The target is a methylase from Propionibacteriaceae.

Target sequence: MSRIIAGRAGGQRLTTPPGRLTRPTTDRVREGVFSALAAWNGTANEVPEVQLAGQAFCDLFAGSGAVALEAASRGATTVVAVDRDRCACNVMKDNSRTTRLRIEVSSQTVTAFLAQNHRVFDVVWFDPPYDLAADDMDSLILTACDGALAHNGLLVVERSRRSRDPRFPDGYESWNSRYGETVVYYAQRTGEPEVDAGREQQ

Starting nanobody (VHH): QVQLVESGGGLVQPGRSLRLSCAASGYLSGGYIMAWYRQAPGKQRELVASILVGGLTYYADSVKGRFTISRDNGKNTVYLQMNSLKPEDTAVYYCNVNSRDYWGQGTQVTVSS

This is the structural model for those sequences.
């Protein structure tokens, strides 16, 4: 049984999809990551309800929506959650209604979502299934960084401790935090900002 | 500045094949997504196929198994091999670099008996 940890809907219970016991991000992992996001944003001293205010958040391979709903509870302005499994998507919609947290649920594969996506997000969370081939994972990460991640955005990748380290594009820096058997990687662009798609020069 | 030029369209009978090409002129740094879209008269533009950064491909359900997207190694050229064409495939086909919002002017494909 999962629940929202903090923010506008803190403490509210979430339903998990049937027949999927279990690979939810634990409460410990979610608390650790959202604390790191607040620090990264410079909002750690704000109340949780506003720590992600003004941010666009994308949860790839969203499952029950625990991560997406946590982001919404902590004030994210836009939250998109992507999962191919129709039952998981229905659970996410039910949880959104019950918690009164707005998220946009996209019922399609992450590949299809990224192939069609024109939106840019400040935080992209990437929690792929264990059986995703390593080369496919690398392609999806590179693609998300190219088209979905804001220039100054943060990519968050959740992996098992036994999994190969993810590969990030050239010009990115990365670090990680360990939570028992889970490792969370963070990646962002290094150096000076560049004009995205030829929009502005600095 | 990047220019995208599509070629290979034409009039063909149902069941036949065409191969579309899209050549990018100018400089494209880093990895990028290349895609084919199509638009029939009076309809919205729809994604047909993409080749993602790192080579993973995507196909719309309406073309899966019939169309193949590929990229030429060492060139800024993407291809769309269209087999078993149907009248419903009639459209203007556009090449796109998705993350950079560059579009070609399109090439007409007409499938008619």
């Amino acid at each position: 049984m999962s629940r929202i940890i903090a923010g506008r809907a803190g403490g509210q219970r979430l339903t998990t999809p049937p027949g999927r016991l279990t690979r939810p991000t634990t409460d410990r992992v979610r608390e650790g990551v959202f604390s790191a996001l607040a620090a990264w944003n410079g909002t750690a001293n704000e109340v949780p309800e506003v720590q992600l205010a003004g941010q666009a958040f994308c949860d790839l391979f969203a499952g029950s929506g625990a991560v997406a709903l946590e982001a919404a509870s902590r004030g994210a302005t836009t939250v998109v959650a992507v999962d191919r499994d129709r039952c998981a998507c229905n659970v996410m919609k039910d949880n959104s209604r019950t918690t009164r947290l707005r998220i946009e649920v996209s019922s399609q594969t992450v590949t299809a979502f990224l192939a069609q996506n024109h939106r840019v997000f400040d935080v992209v969370w990437f929690d792929p299934p264990y059986d995703l081939a390593a080369d496919d994972m690398d392609s999806l990460i590179l693609t998300a960084c190219d088209g979905a991640l804001a220039h100054n955005g943060l990519l968050v990748v959740e992996r098992s401790r036994r999994s190969r380290d993810p590969r990030f594009p050239d010009g990115y820096e990365s670090w990680n935090s360990r939570y028992g058997e889970t490792v969370v990687y963070y990646a962002q662009r290094t150096g000076e900002p560049e004009v995205d798609a030829g929009r502005e020069q600095q | 500045q990047v220019q995208l030029v599509e070629s290979g369209g034409g009039l063909v009978q149902p069941g036949r094949s065409l191969r579309l090409s899209c050549a990018a002129s100018g400089y494209l740094s880093g990895g990028y997504i290349m895609a084919w879209y199509r638009q029939a008269p009076g309809k919205q533009r729809e994604l047909v196929a993409s080749i993602l950064v790192g080579g993973l491909t995507y196909y719309a359900d309406s073309v899966k198994g019939r169309f193949t997207i590929s990229r030429d190694n060492g060139k800024n050229t993407v291809y769309l091999q269209m087999n078993s064409l149907k009248p419903e495939d009639t459209a203007v086909y556009y090449c796109n670099v998705n993350s950079r919002d560059y579009w070609g002017q399109g090439t007409q494909v007409t499938v008619s008996s």

All structures and outcomes here are computed predictions, untested by experiment.

The first candidate has tyrosine in place of Leu52 (numbered sequentially along the chain), a binder CDR2 residue that rests against the target's Ala115 and Thr143. Against the starting design, this is predicted to leave a far poorer binder. No reliable pose emerges, perhaps because the ring is too bulky for the space between these helical residues.

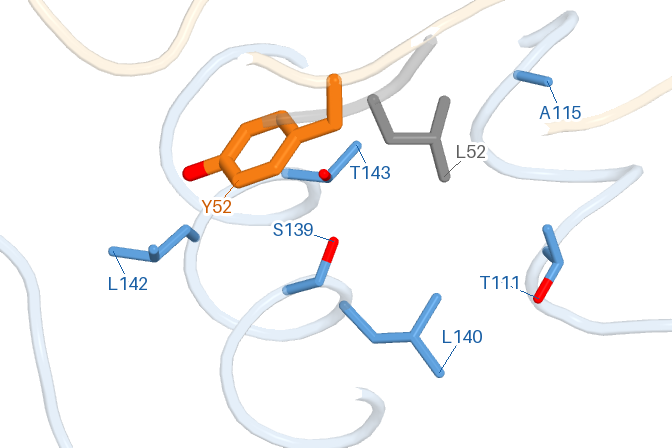
Tyrosine (orange) in place of Leu52 (gray), laid onto the earlier pose, with target residues in blue, including Ala115 and Thr143. In every panel, a dashed line is a polar contact in that particular model; a bond that most other predictions lack is treated as absent in the text.

Next comes asparagine in place of Gly55, which grazes the target's Ser139 from CDR2. Predicted binding improves, and this becomes the working design. Asn55 lightly touches target Asp135, Asp136 and Ser139, while binder Leu56 settles against Ser139, losing its backbone hydrogen bond there and its contact with target Thr111. An amide may suit this polar patch, though such faint contacts explain little.

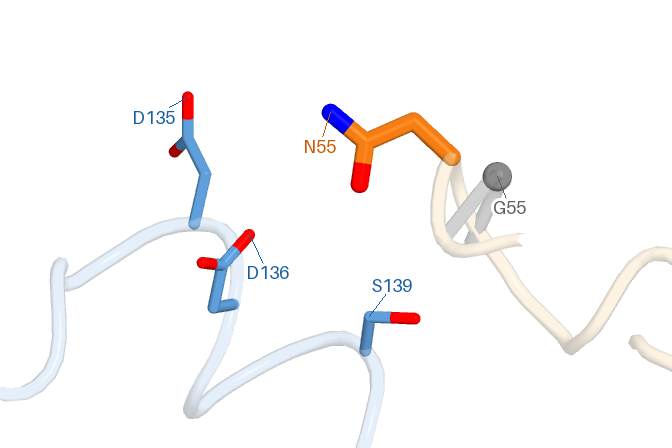
Asparagine in place of Gly55, with target Asp135, Asp136 and Ser139.

Another CDR2 candidate has proline in place of Ser50, which brushes target Ala115, and isoleucine in place of Tyr58, which lies against target Ala112, Ala115 and Gln116. Swap in both and the binder is expected to end up weaker. The pose shifts: Pro50 meets Ala115, Ile58 moves to target Thr109 and Thr111, and binder Ser99 loses target Asp146. Either replacement could be responsible.

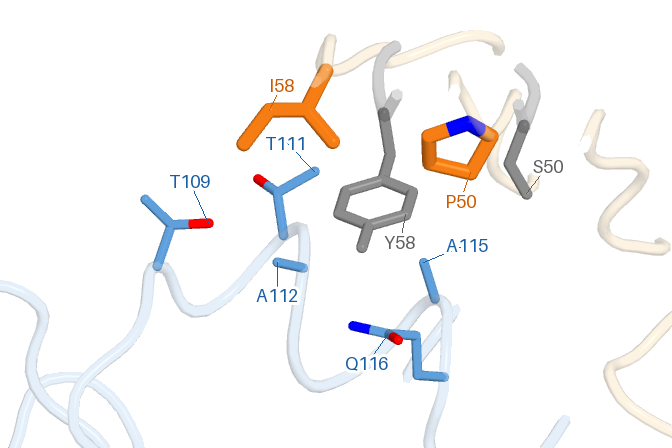
Isoleucine in place of Tyr58 and proline in place of Ser50, with target Thr109, Thr111, Ala112, Ala115 and Gln116.

Histidine in place of Ser50 changes only the residue skimming target Ala115. Against the working design, it is predicted to make a much poorer binder. The complex cannot be modelled with confidence, which suggests there is little room for a ring.

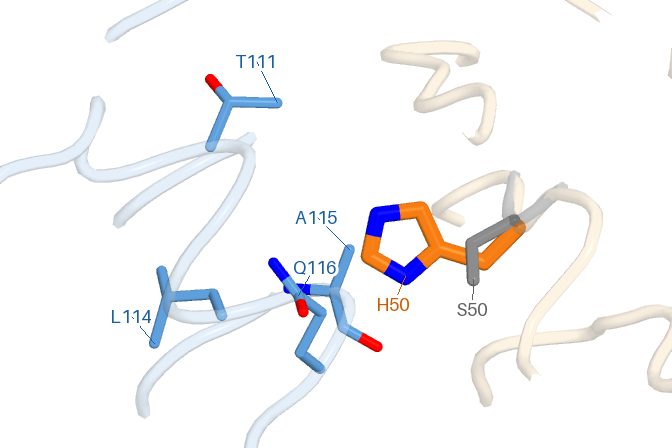
Histidine in place of Ser50, laid onto the earlier pose, with target Thr111, Leu114, Ala115 and Gln116.

Asparagine in place of Gly54, which grazes target Ser139, comes with arginine in place of Asn98, a CDR3 residue in light contact with target Ala115, Asn117 and His118. Modelled binding worsens sharply, and no dependable pose is found. Both side chains grow, so crowding at either site is plausible.

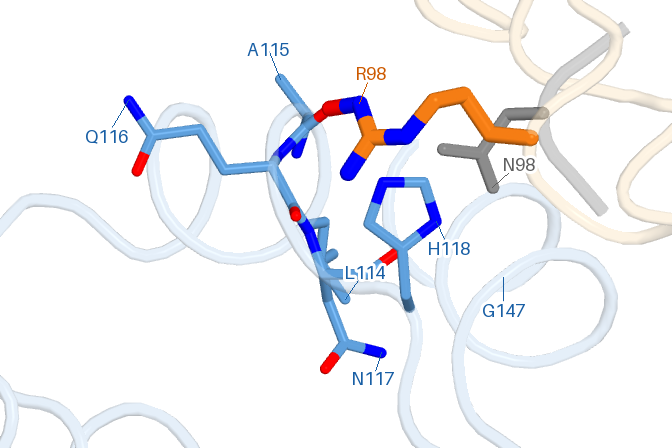
Arginine in place of Asn98, with target residues including Ala115, Asn117 and His118.

The next candidate has tyrosine in place of Arg100, a CDR3 residue that only brushes target Asp146 in the working design. Swap it in and the binder is predicted to end up weaker. Tyr100 finds no lasting contact, and losing a positive charge near the aspartate may matter in this setting.

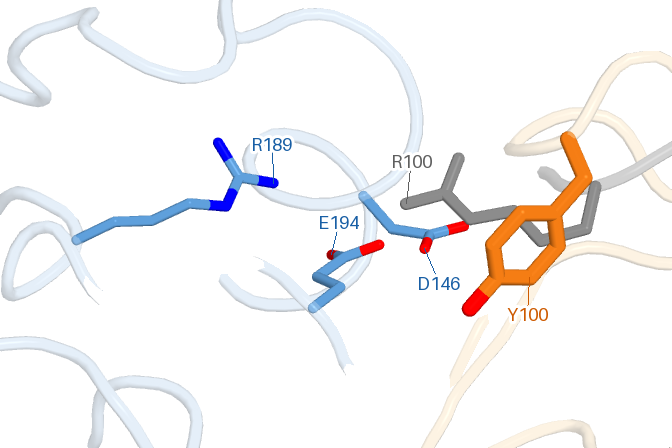
Tyrosine in place of Arg100, with target Asp146, Arg189 and Glu194.

Tyrosine in place of Ser99 changes a CDR3 residue that sits against target Asp146 and hydrogen-bonds to it. Relative to the working design, the prediction is a far poorer binder. Tyr99 lies on target Asp146 and Gly147 without the hydrogen bond, while binder Tyr27 gains target Gly198 and Arg199 and binder Leu56 regains target Thr111. The lost bond may contribute, but the contacts do not explain so large a drop.

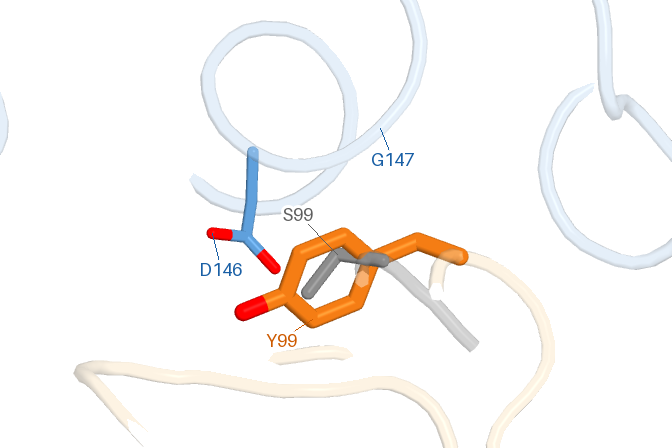
Tyrosine in place of Ser99, with target Asp146 and Gly147.

Proline in place of Thr57 alters a CDR2 residue that just reaches target Thr111. Computed binding worsens. Pro57 keeps that faint contact and binder Leu56 gains one with Thr111, so the cost may come from proline constraining the backbone and removing its amide hydrogen.

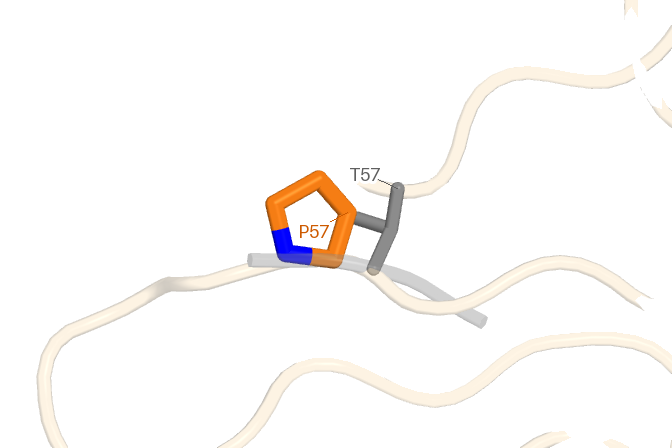
Proline in place of Thr57, with no target residue near enough to draw.

Isoleucine in place of Ser50 returns to the position grazing target Ala115. With it, the binder is expected to end up much weaker. There is no trustworthy pose, and as with histidine, a larger side chain probably does not fit.

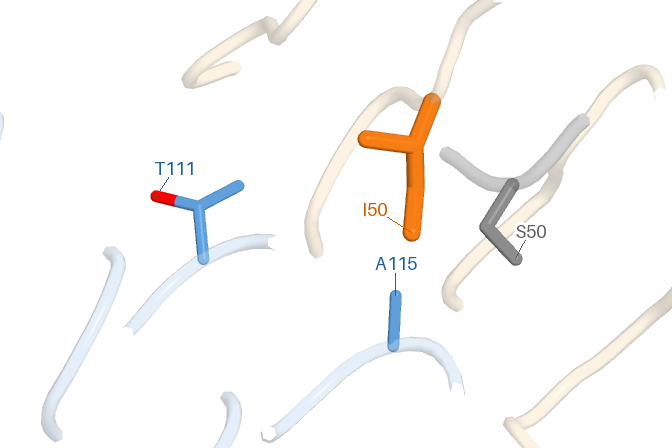
Isoleucine in place of Ser50, with target Thr111 and Ala115.

Aspartate in place of Gly54 adds a side chain where CDR2 skims target Ser139. Predicted binding worsens greatly, and the binder's placement becomes uncertain. The loop may need glycine's small size or flexibility, and nearby target aspartates could also repel the new charge.

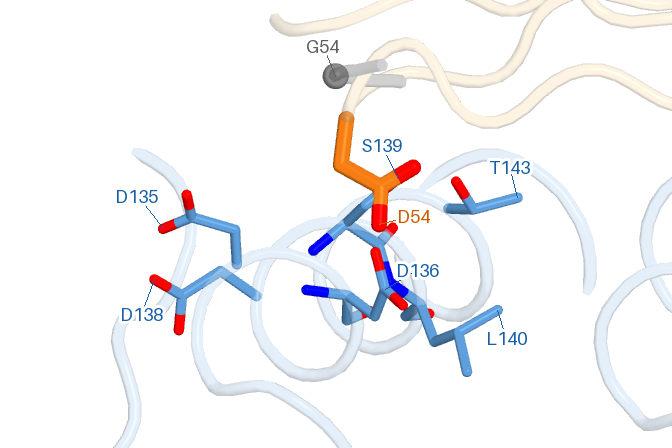
Aspartate in place of Gly54, laid onto the earlier pose, with target residues including Asp135, Asp136, Asp138 and Ser139.

Leucine in place of Ile33, which rests on target Thr143 from CDR1, is paired with threonine in place of Leu56, which lies against target Asp136, Ser139 and Leu140. Against the working design, the pair is predicted to leave a far poorer binder. No reliable pose results. Nonpolar packing may suffer at either position.

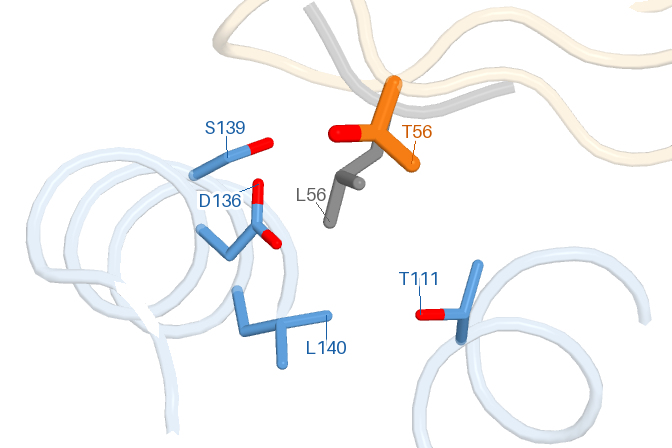
Threonine in place of Leu56, laid onto the earlier pose, with target Thr111, Asp136, Ser139 and Leu140.

Histidine in place of Leu52 changes a side chain now nestled against target Thr111, Ala115 and Thr143. Modelled binding falls steeply, with no convincing pose. A flat, polar ring probably fits this spot less well than leucine's aliphatic branches.

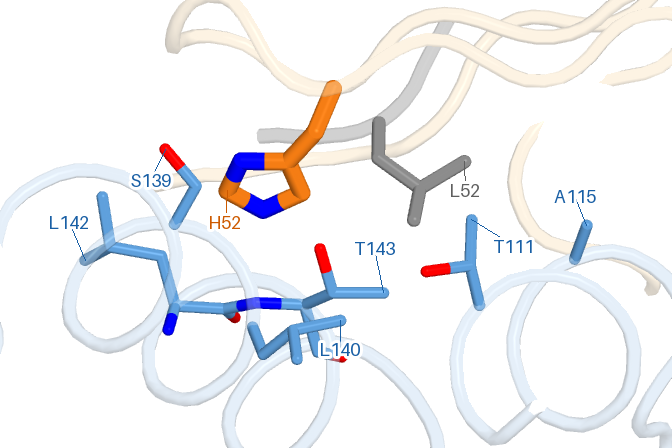
Histidine in place of Leu52, with target residues including Thr111, Ala115 and Thr143.

In CDR1, histidine in place of Tyr32 changes a residue that hardly reaches target Asp146. Swap it in and the binder is predicted to end up stronger, so His32 joins Asn55 in the working design. His32 presses against Asp146 and hydrogen-bonds to it, and binder Ser50 closes on target Ala115. The shorter ring likely positions a donor better for the carboxylate.

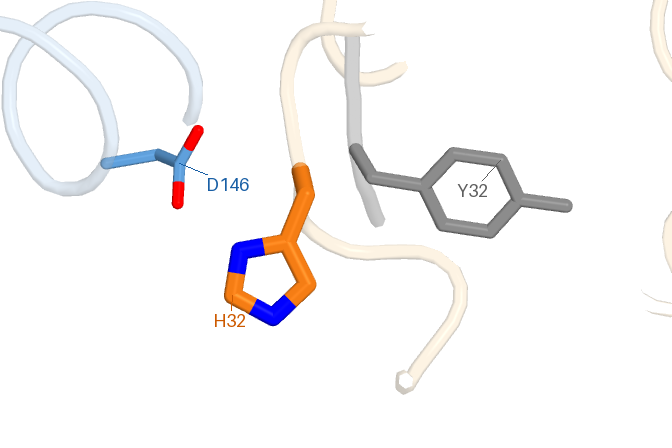
Histidine in place of Tyr32, with target Asp146.

Isoleucine in place of Val53 enlarges a CDR2 residue that contacts target Leu142 and Thr143 and makes backbone hydrogen bonds to target Ser139 and Thr143. Against the working design, predicted binding is about unchanged, and valine stays. Ile53 keeps all but the Ser139 bond, so the extra carbon seems tolerated without adding anything.

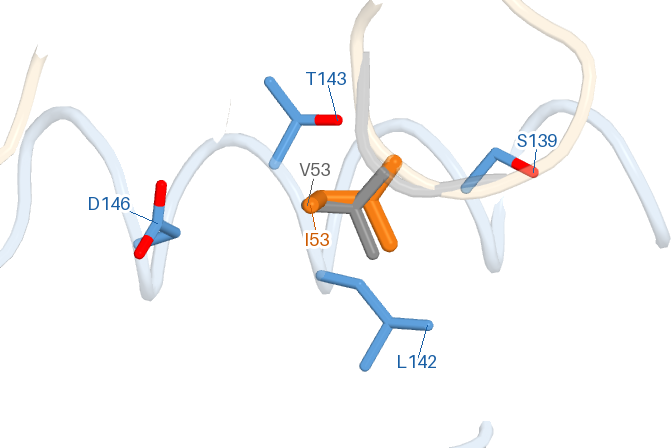
Isoleucine in place of Val53, with target Ser139, Leu142, Thr143 and Asp146.

Valine in place of Leu52, which rests on target Ala115 and Thr143, comes with threonine in place of Asn55, which grazes target Ser139. Computed binding worsens greatly. The pose shifts, Val52 keeps only Thr143, and Thr55 brushes target Asp136. CDR1 makes new contacts, but its His32 and Ile33 lose their hydrogen bonds to target Asp146. Valine may be too short to reach Ala115, though the two replacements cannot be separated.

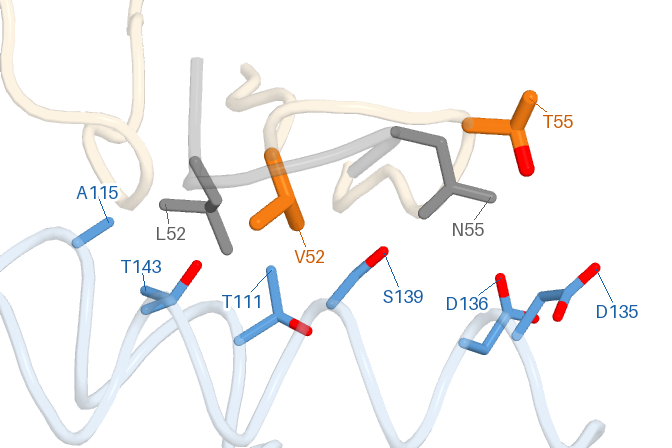
Valine in place of Leu52 and threonine in place of Asn55, with target residues including Ala115, Asp136, Ser139 and Thr143.

Tyrosine in place of Gly54 and arginine in place of Thr57 alter residues lightly touching target Ser139 and Thr111, respectively. With both, the binder is expected to end up far weaker. It has no dependable pose, consistent with a need for glycine at 54, although the arginine may contribute.

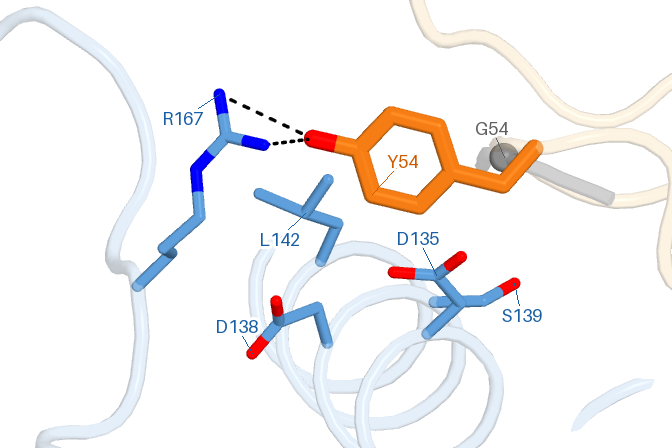
Tyrosine in place of Gly54, with target Asp135, Asp138, Ser139, Leu142 and Arg167.

Tyrosine in place of Ser99, which touches and hydrogen-bonds to target Asp146, is combined with tyrosine in place of Arg100, which now has no stable target contact. Against the working design, the pair is predicted to make a better binder, and both are kept. Tyr99 and binder Ile33 lie against Asp146, and Tyr100 grazes target Glu194. Binder Ser50 eases off target Ala115, and binder Val53 loses its bond to target Ser139. Each tyrosine alone was unfavorable before His32 arrived. Perhaps His32 makes the serine's hydrogen bond dispensable, or the tyrosines depend on each other; the contacts do not settle it.

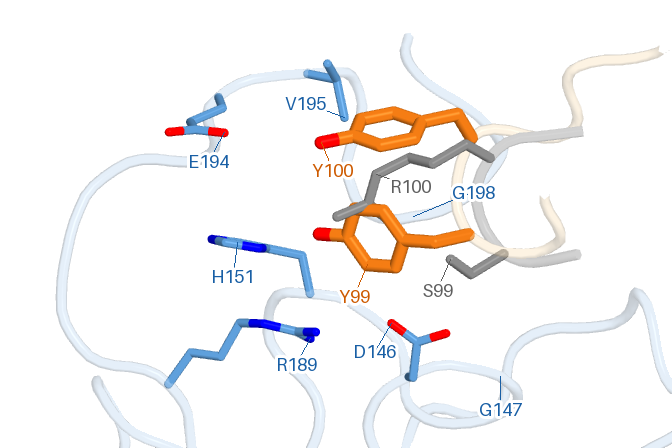
Tyrosines in place of Ser99 and Arg100, with target residues including Asp146, Gly147 and Glu194.

That candidate is the best overall. It carries His32, Asn55, Tyr99 and Tyr100, has a confidently modelled interface, and is predicted to bind far better than the start.

Final sequence: QVQLVESGGGLVQPGRSLRLSCAASGYLSGGHIMAWYRQAPGKQRELVASILVGNLTYYADSVKGRFTISRDNGKNTVYLQMNSLKPEDTAVYYCNVNYYDYWGQGTQVTVSS

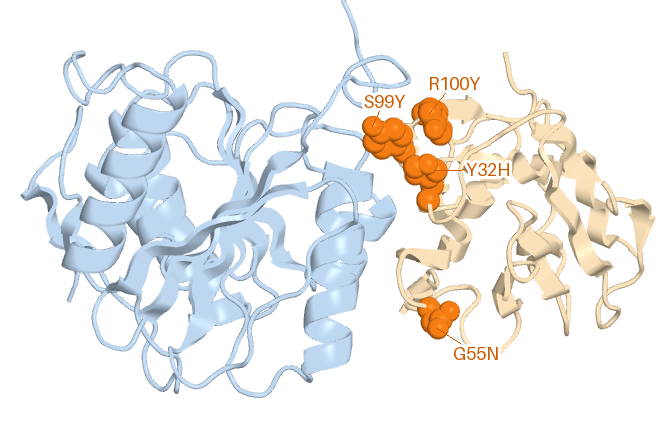
The final complex, with the target pale blue, the binder pale orange and the side chains that differ from the start as orange spheres.

The predictions favor a binder that covers the target's helical surface with well-fitted, largely nonpolar side chains: Leu52 spanning target Ala115 and Thr143, Ile33 on Thr143, valine or isoleucine at 53 on Leu142, Leu56 on Leu140, and Leu47 and Tyr58 around Ala115. At the margins they favor polar partners, especially histidine at 32 bonding to target Asp146 and asparagine at 55 near target Ser139. Binder Tyr37 hydrogen-bonds to target His118, and binder Asn98 to target Asn117 and Arg199. Tyrosines at 99 and 100 are supported only as a pair alongside His32.

The predictions also favor keeping binder Ser50 and Gly54 small. They argue against bulk at either, rings at 52 and proline at 57, and, less certainly, against shortening Leu52, Leu56 or Tyr58.